The target is a putative metal-dependent hydrolase from a Bacteroidota bacterium: MENIDLLKYPQGRFEYSKTYSSADTRQHIAVITEFPKKLSALAVSLTPEQLEKSYRPGGWNAKQIINHLADSHMNALIRLKLTLTENKPTIKPYDQDGWANLEDGKNTPVAVSLSLIDGIHQKLSLILNTLSETDFQKVYIHPEYNKEFKLEEMIALYAWHGRQHYEHLKIIKNL

The starting binder is a nanobody, numbered sequentially along its chain: QVQLQESGGGLVQAGGSLRLSCAASGNTYSINVMGWYRQAPGKEREFVAAIFRSGETNYADSVKGRFTISRDNAKNTVYLQMNSLKPEDTAVYYCASNYNAYWGQGTQVTVSS

Backbone model:
């Protein structure tokens, strides 16, 4: 029996509906700030052959993972800004498999998406480093979950999300 | 377009040293990272070392402490200083830029026992 769940979630699933101390949240912000540098160091070590490999049967290849990180974290920046400028905004979910299988999801050169990720994370860091404890309690509504998501949870989620896909790339590196 | 040209390969005794060079030409302002990869006979290509525009470097574990990557921005050239060479370092060494977007033709390094 193939243990697809361990390949899909190498550090386990994200635990929703947790609360975080201010210190935890600031640690997650530091993870987000450092992510592009760590990602670029790993990505440069992938050969052309490895870029075309998937981390599991039916999973995305390394190019799609890197392109998805740009798409996903662009949505994170948008959701952050909506939450800071509106009262309990409803965000728009997106079809991540659909996006990953569009032409740009499959075929964007990784240098392009790595540059996007770097720019997105610089903007995220500028905003996130200004946030108060009150700001961490601001919420957005995800229409598919019937719950409010606090910014402290969103910050934790995207720190986890970057790490999760980093681990997928490490799996590919070791194949 | 970017063109990459390697040089400096050859035959060397185990324990010896070689210095590889990779000269870049064309649209060199677009280069964010340059690196070295190698392929031994019958094996898959593997990462060796890279240097970013920032000056930061990254090395494969198998070469750490023996190989040093450096850059001469005035010449648009990246160097790989290979010390304490071992027979297992025998390979064709390829220069590449921008996460494998551009590749050189390769240079042979042979380390005799």
């Amino acid at each position: 029996m193939e243990n697809i769940d361990l390949l899909k979630y190498p550090q386990g699933r994200f635990e929703y509906s947790k609360t975080y101390s201010s210190a935890d949240t600031r640690q997650h912000i530091a993870v987000i700030t450092e992510f592009p540098k760590k990602l670029s160091a790993l990505a440069v070590s992938l050969t052309p052959e490895q870029l075309e490999k998937s981390y599991r049967p039916g999973g995305w290849n390394a190019k799609q993972i890197i392109n998805h990180l740009a798409d996903s974290h662009m949505n994170a920046l948008i959701r952050l800004k909506l939450t800071l400028t509106e009262n309990k905004p409803t965000i728009k979910p997106y079809d991540q498999d659909g996006w990953a299988n569009l032409e740009d999801g499959k075929n964007t050169p990784v240098a392009v998406s790595l540059s996007l990720i770097d720019g997105i994370h610089q903007k995220l860091s500028l905003i996130l480093n200004t946030l108060s404890e009150t700001d961490f309690q601001k919420v957005y509504i995800h229409p598919e979950y019937n719950k409010e998501f606090k910014l402290e949870e969103m910050i934790a989620l995207y720190a986890w999300h970057g790490r999760q896909h980093y681990e997928h790339l490490k799996i590919i590196k070791n194949l | 377009q970017v063109q990459l040209q390697e040089s400096g390969g050859g035959l060397v005794q185990a324990g010896g040293s070689l210095r590889l060079s990779c000269a870049a030409s064309g649209n060199t302002y677009s280069i964010n990272v340059m690196g070295w990869y190698r392929q031994a006979p019958g094996k898959e290509r593997e990462f060796v070392a890279a240097i970013f525009r920032s000056g930061e470097t990254n090395y494969a574990d198998s070469v750490k402490g023996r190989f040093t990557i450096s850059r001469d921005n005035a010449k648009n050239t990246v160097y790989l200083q290979m010390n304490s060479l071992k027979p297992e370092d025998t390979a064709v060494y390829y220069c590449a830029s921008n996460y494998n977007a551009y590749w050189g033709q390769g240079t042979q390094v042979t380390v005799s026992s």

Nothing here is measured in an assay; every structure and every effect on binding is a model's prediction.

Does binding get better or worse with N98I, Y99I and N100Y, all in the binder's CDR3? N98 grazes target A111. Y99 hydrogen-bonds to target S40 and lies against S40, A43, V44, V110, A111 and L114, while binder N100 hydrogen-bonds to the backbone of target L46 and touches P48.

Much worse, the model predicts. It cannot place this candidate reliably. Losing both hydrogen-bonding side chains is a plausible cause, but the mutations cannot be judged separately.

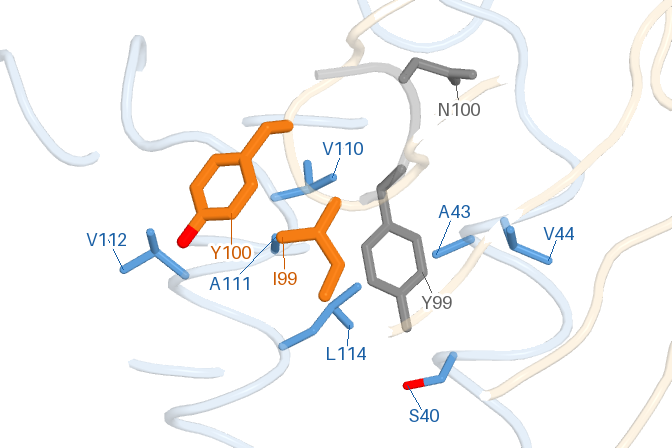
Y99I and N100Y overlaid on the starting pose near target S40, V44 and L114, with old side chains gray, new ones orange and target residues blue. These views use one predicted model apiece and draw its polar contacts as dashes; only those that persist from model to model count as bonds in the text.

In CDR2, binder N58 hydrogen-bonds to the backbone of target A41. Is the effect of N58V on affinity positive, negative or null?

Strongly positive, by prediction, and this candidate becomes the baseline. Valine gives up the hydrogen bond and settles against target A41 and V44. These nonpolar helix residues probably suit a small hydrophobic partner, which costs less to strip of water than an amide.

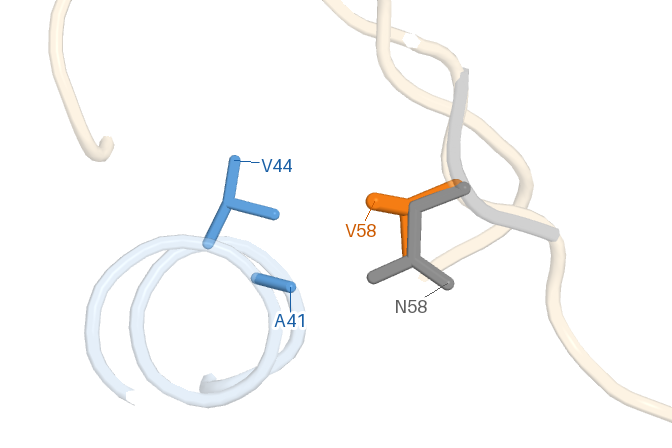
N58V beside target A41 and V44.

Would F52N, E56H and N98G give us a better binder than we have now? In CDR2, F52 covers target S40, A41 and V44, and binder E56 leans on target K37, forming a salt bridge. Binder N98 only brushes target A111.

No, a far worse one is expected, with no dependable bound structure. Trading a phenyl ring for an amide and removing the charge opposite a lysine could both hurt, and glycine may loosen CDR3.

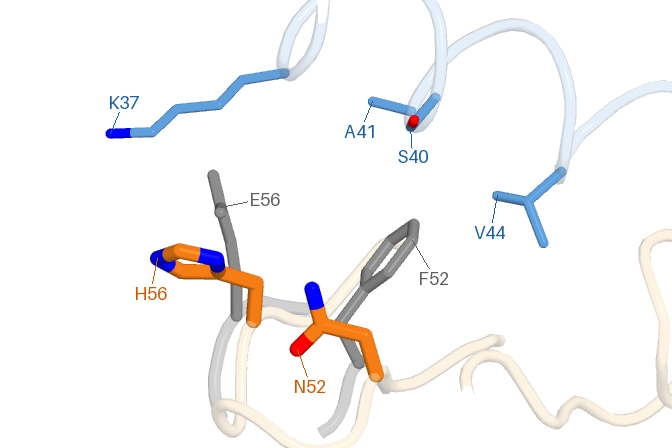
F52N and E56H with target K37, S40, A41 and V44.

Binder Y99 hydrogen-bonds to target S40 and rests on A43, V44, V110, A111 and L114. Is Y99N, by itself, predicted to strengthen or weaken binding?

To weaken it greatly, and the model finds no convincing fit. Here we can assign the loss to one position. Asparagine can still form hydrogen bonds, but is probably too short and polar to cover the hydrophobic patch beneath the tyrosine ring.

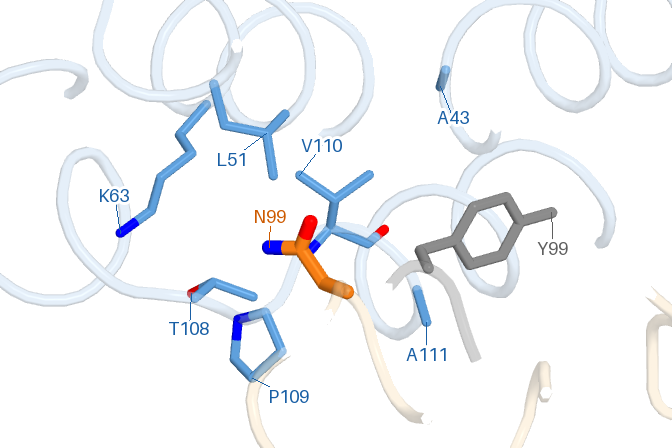
Y99N with target residues including A43, V110 and A111.

Binder A50 touches target V44, and its CDR2 neighbor F52 spans target S40, A41 and V44. Can you tell whether binding gets better or worse with A50Y and F52S?

Far worse, according to the model, which leaves the binding geometry uncertain. Adding a ring at one position need not make up for removing one nearby. Tyrosine may crowd the space alanine fits, while serine may leave the helix uncovered.

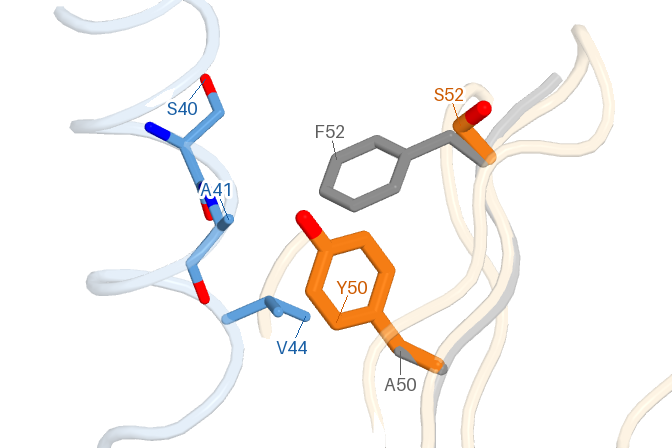
A50Y and F52S overlaid on the baseline's pose, with target S40, A41 and V44.

What effect do V33Y, F52N and Y99A have on affinity: positive, negative or null? V33, in CDR1, meets target V44. Binder F52 covers the same helix, and Y99 reaches from target S40 to the patch around V110.

The computed effect is strongly negative. The new Y33 lies across target S40, A41 and V44, but binder N52 holds no lasting contact and A99 reaches only target V110. The added ring apparently cannot replace the two removed.

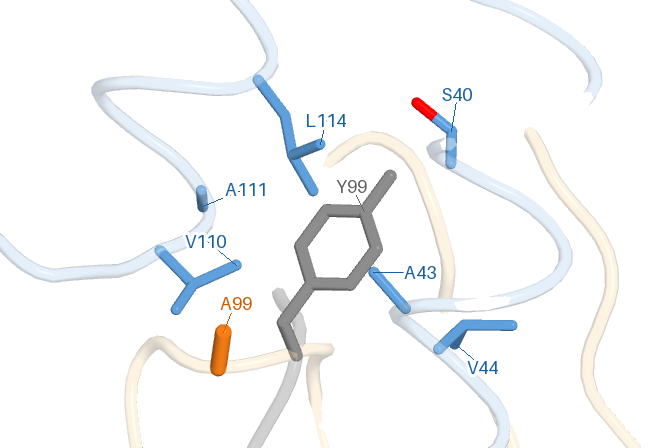
Y99A facing target S40, A43, V44, V110, A111 and L114.

Would ordering N32S, F52Y and V58I get us a better binder? N32, in CDR1, skims target S115. Binder F52 and V58 share target A41 and V44, with the phenylalanine also touching S40.

No, the prediction is a much worse one. Binder S32 has no stable partner, Y52 touches target S40 and hydrogen-bonds to its side chain and backbone, and binder I58 keeps target A41. Neither Y52 nor I58 reaches target V44, and binder E56 stops resting against target K37. These conservative mutations seem to trade away close nonpolar contact that the new hydrogen bonds do not repay.

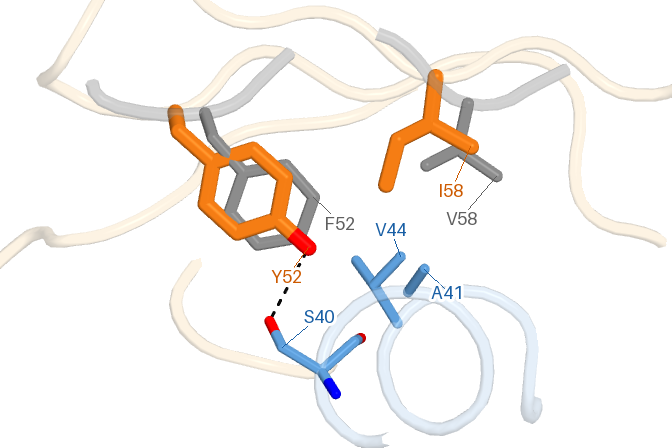
F52Y and V58I beside target S40, A41 and V44.

Take binder N32 alone, with its glancing contact to target S115. Is N32T predicted to strengthen or weaken binding?

Neither; predicted binding stays about the same, and the baseline keeps its asparagine. Threonine makes no persistent contact with the target, which suggests that this position at the rim contributes little.

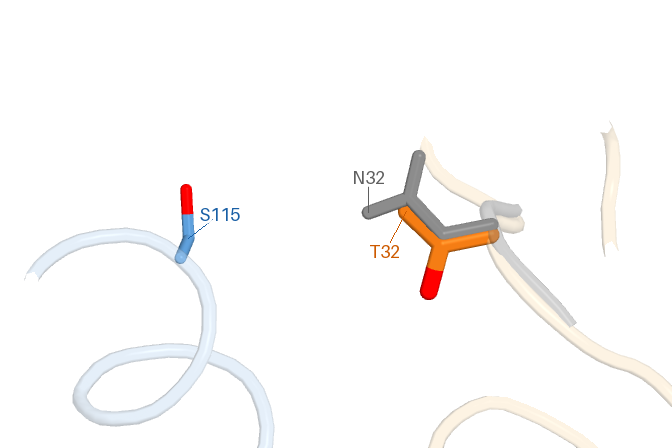
N32T near target S115.

Does binding improve or worsen with F52M, E56R and Y99R? Binder F52 sits over target S40, A41 and V44, binder E56 pairs with target K37, and binder Y99 covers the hydrophobic patch while bonding to target S40.

It worsens sharply in the model, and no trustworthy complex emerges. Arginine at 56 would face a like charge, and arginine at 99 would bring a charge onto a nonpolar surface. Either could be costly, as could losing the ring at 52.

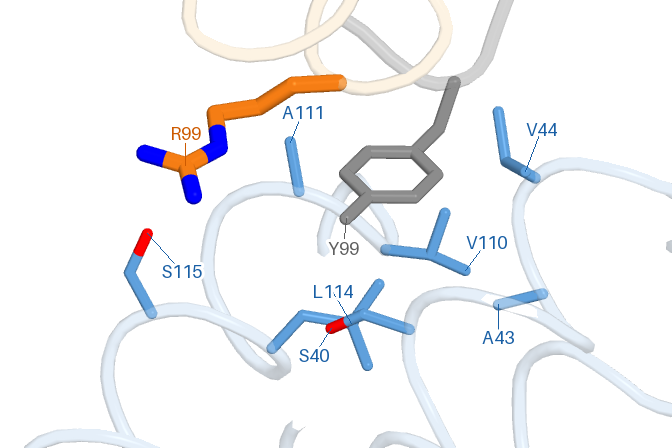
Y99R overlaid on the baseline's pose, near target S40, V44, V110 and L114.

In the binder's CDR1, Y29 has no regular contact with the target, and V33 touches target V44. Is the effect of Y29S with V33P positive, negative or null?

Positive for predicted affinity, and both mutations join the baseline. S29 still has no steady partner, and P33 touches target V44 as valine does, so the contacts do not explain the gain. Proline might stiffen the loop in a useful shape, but either mutation could be responsible.

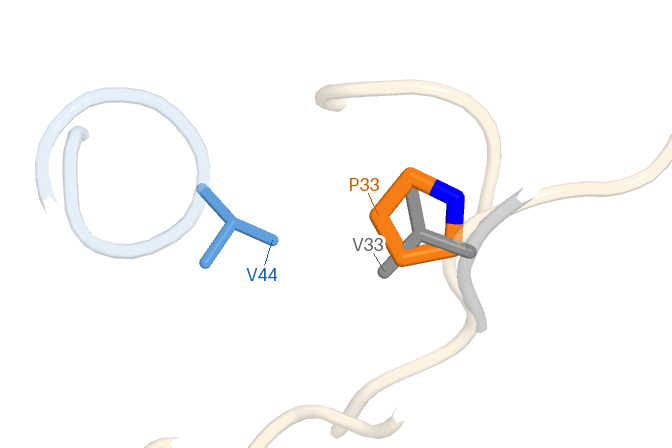
V33P next to target V44.

Would P33M, V58W and N100Y make a better binder than this baseline? Binder P33 and V58 both meet target V44, the valine also touching A41. Binder N100 bonds to the backbone of target L46 and sits against P48.

No, a far poorer one is predicted, with no settled position on the target. Every mutation here enlarges a side chain already in contact, so crowding is a reasonable guess, though we cannot say where.

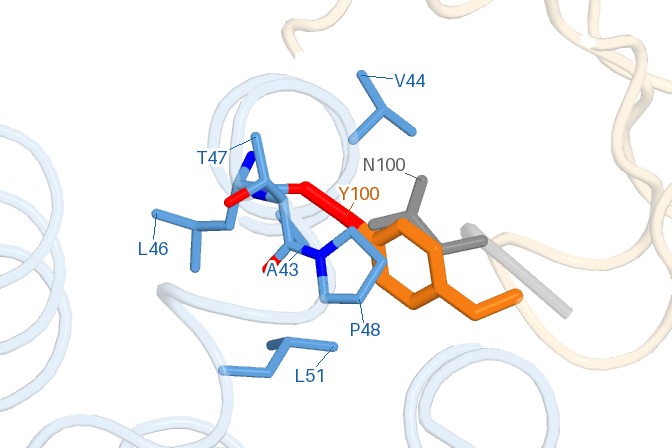
N100Y with target V44, L46, T47, P48 and L51.

Should we expect V58D, Y99I and N100Y to strengthen or weaken binding? Binder V58 contacts target A41 and V44. In CDR3, Y99 holds target S40 and the nonpolar patch beside it, and binder N100 holds target L46 and P48.

The model expects them to weaken it severely, and cannot dock the candidate with confidence. Y99I and N100Y also appear in the first candidate, so that pair may be enough to explain the result. Aspartate against nonpolar residues could add a penalty of its own.

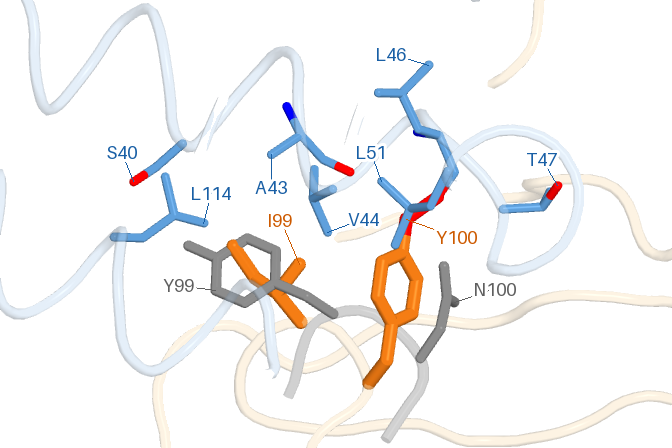
Y99I and N100Y among target S40, V44, L46, T47 and L114.

Does binding get worse or better with E56D, N100H and A101L? Binder E56 lies along target K37 in a salt bridge. Binder N100 bonds to the backbone of target L46 and touches P48, while its CDR3 neighbor A101 has no consistent contact.

Better, the model says, and all three mutations pass into the baseline. D56 keeps the salt bridge, though it no longer nestles against the lysine. H100 keeps the backbone hydrogen bond and touches target T47, P48 and L51, while binder L101 reaches target P109 and A111. Binder Y99 loses some contact with target S40 but retains its hydrogen bond. The broader CDR3 footprint is a likely reason for the gain, although no mutation is tested alone.

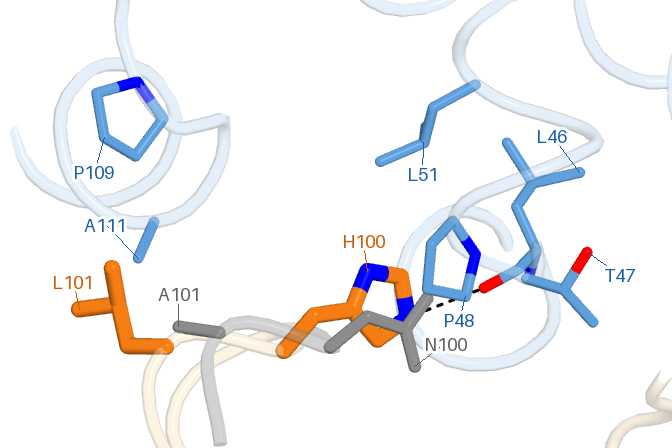
N100H and A101L with target L46, T47, P48, L51, P109 and A111.

Binder V58 still rests on target A41 and V44, and binder Y99 still links target S40 with the hydrophobic patch. Is the effect of V58P with Y99G positive, negative or null?

Heavily negative, as computed, and there is no reliable complex to inspect. Glycine removes the whole tyrosine side chain, so the result agrees with Y99N. Proline may also distort the backbone at 58.

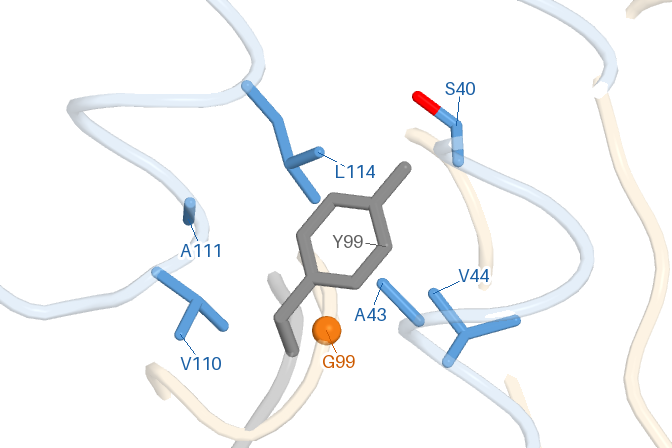
Y99G opposite target S40, A43, V44, V110, A111 and L114.

Are P33I and Y99W predicted to strengthen or weaken binding? Binder P33 touches target V44, and binder Y99 bonds to target S40 while covering A43, V44, V110, A111 and L114.

They are predicted to weaken it. I33 still meets target V44. The tryptophan bonds to the backbone of target S40 and covers most of the patch, but misses V110. Elsewhere, binder Y37 gains target T47, and binder F52 loses target V44. The larger ring may shift how the binder sits, or the loss of proline may matter.

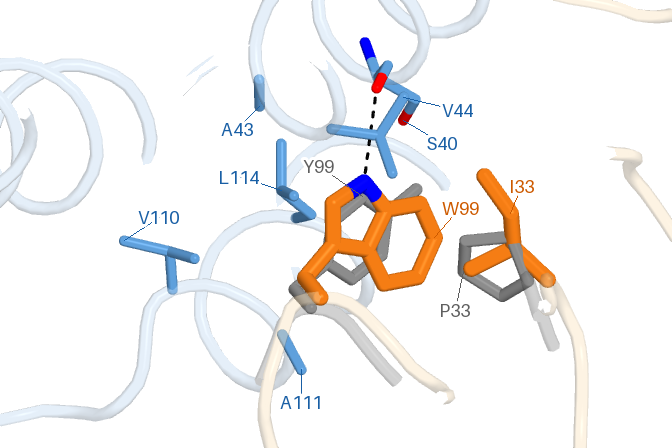
Y99W and P33I near target S40, V44, V110 and L114.

Would F52D with Y99T give us a better binder? The F52 ring covers target S40, A41 and V44, and the binder's Y99 extends from target S40 across the patch around V110 and L114.

No, a worse one, by prediction. D52 forms a salt bridge with target K37, but binder T99 keeps only target A43, V110 and L114. Both mutated positions lose target V44, as does binder V58. The added charge pair probably cannot offset so much lost hydrophobic contact.

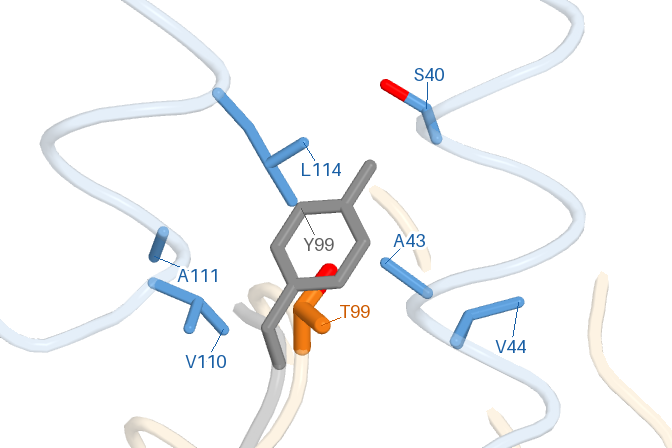
Y99T with target S40, A43, V44, V110, A111 and L114.

The best design overall carries Y29S, V33P, E56D, N58V, N100H and A101L. Its interface is confidently modelled, and it is predicted to bind far better than the starting nanobody: QVQLQESGGGLVQAGGSLRLSCAASGNTSSINPMGWYRQAPGKEREFVAAIFRSGDTVYADSVKGRFTISRDNAKNTVYLQMNSLKPEDTAVYYCASNYHLYWGQGTQVTVSS

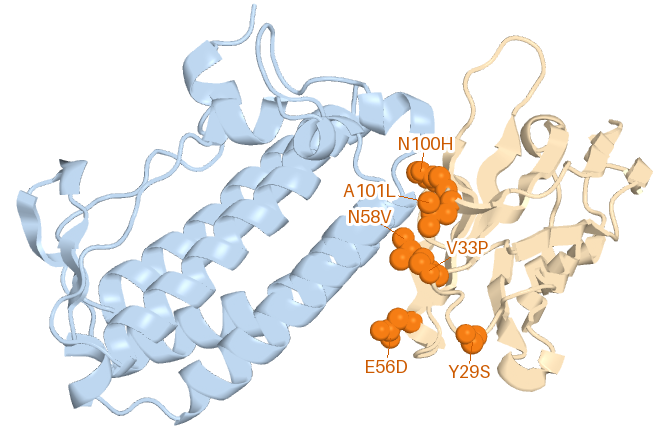
The final complex, with the target pale blue, the binder pale orange and the side chains that differ from the start as orange spheres.

So what does this target want from a binder? The predictions favor a close, nonpolar enclosure of target V44, supplied by binder P33, F47, A50, F52, V58 and Y99. The firmest evidence comes from single mutations: valine far outperforms asparagine at 58, and tyrosine far outperforms asparagine at 99, where it covers the hydrophobic patch and bonds to target S40. Every candidate that replaces binder Y99 or F52 fares worse, although F52 is never changed alone.

Around that core, the predictions favor a combination of an acidic residue at binder 56 facing target K37, histidine at 100 bonding to the backbone of target L46, and leucine at 101 against target P109 and A111. The framework also takes part, though no mutation tests it. Binder Y37 bonds to the backbone of target V44, binder E44 and R45 form salt bridges with target K53 and E49 respectively, and binder W103 rests on target P48.

The predictions disfavor candidates that strip out the core's aromatic rings, put charges on the nonpolar surface, remove the acid opposite target K37, or bring bulky rings to binder 50 or 58. Most of these warnings rest on combined mutations, but they suggest that a new hydrogen bond or salt bridge is a poor trade for a snug fit around target V44.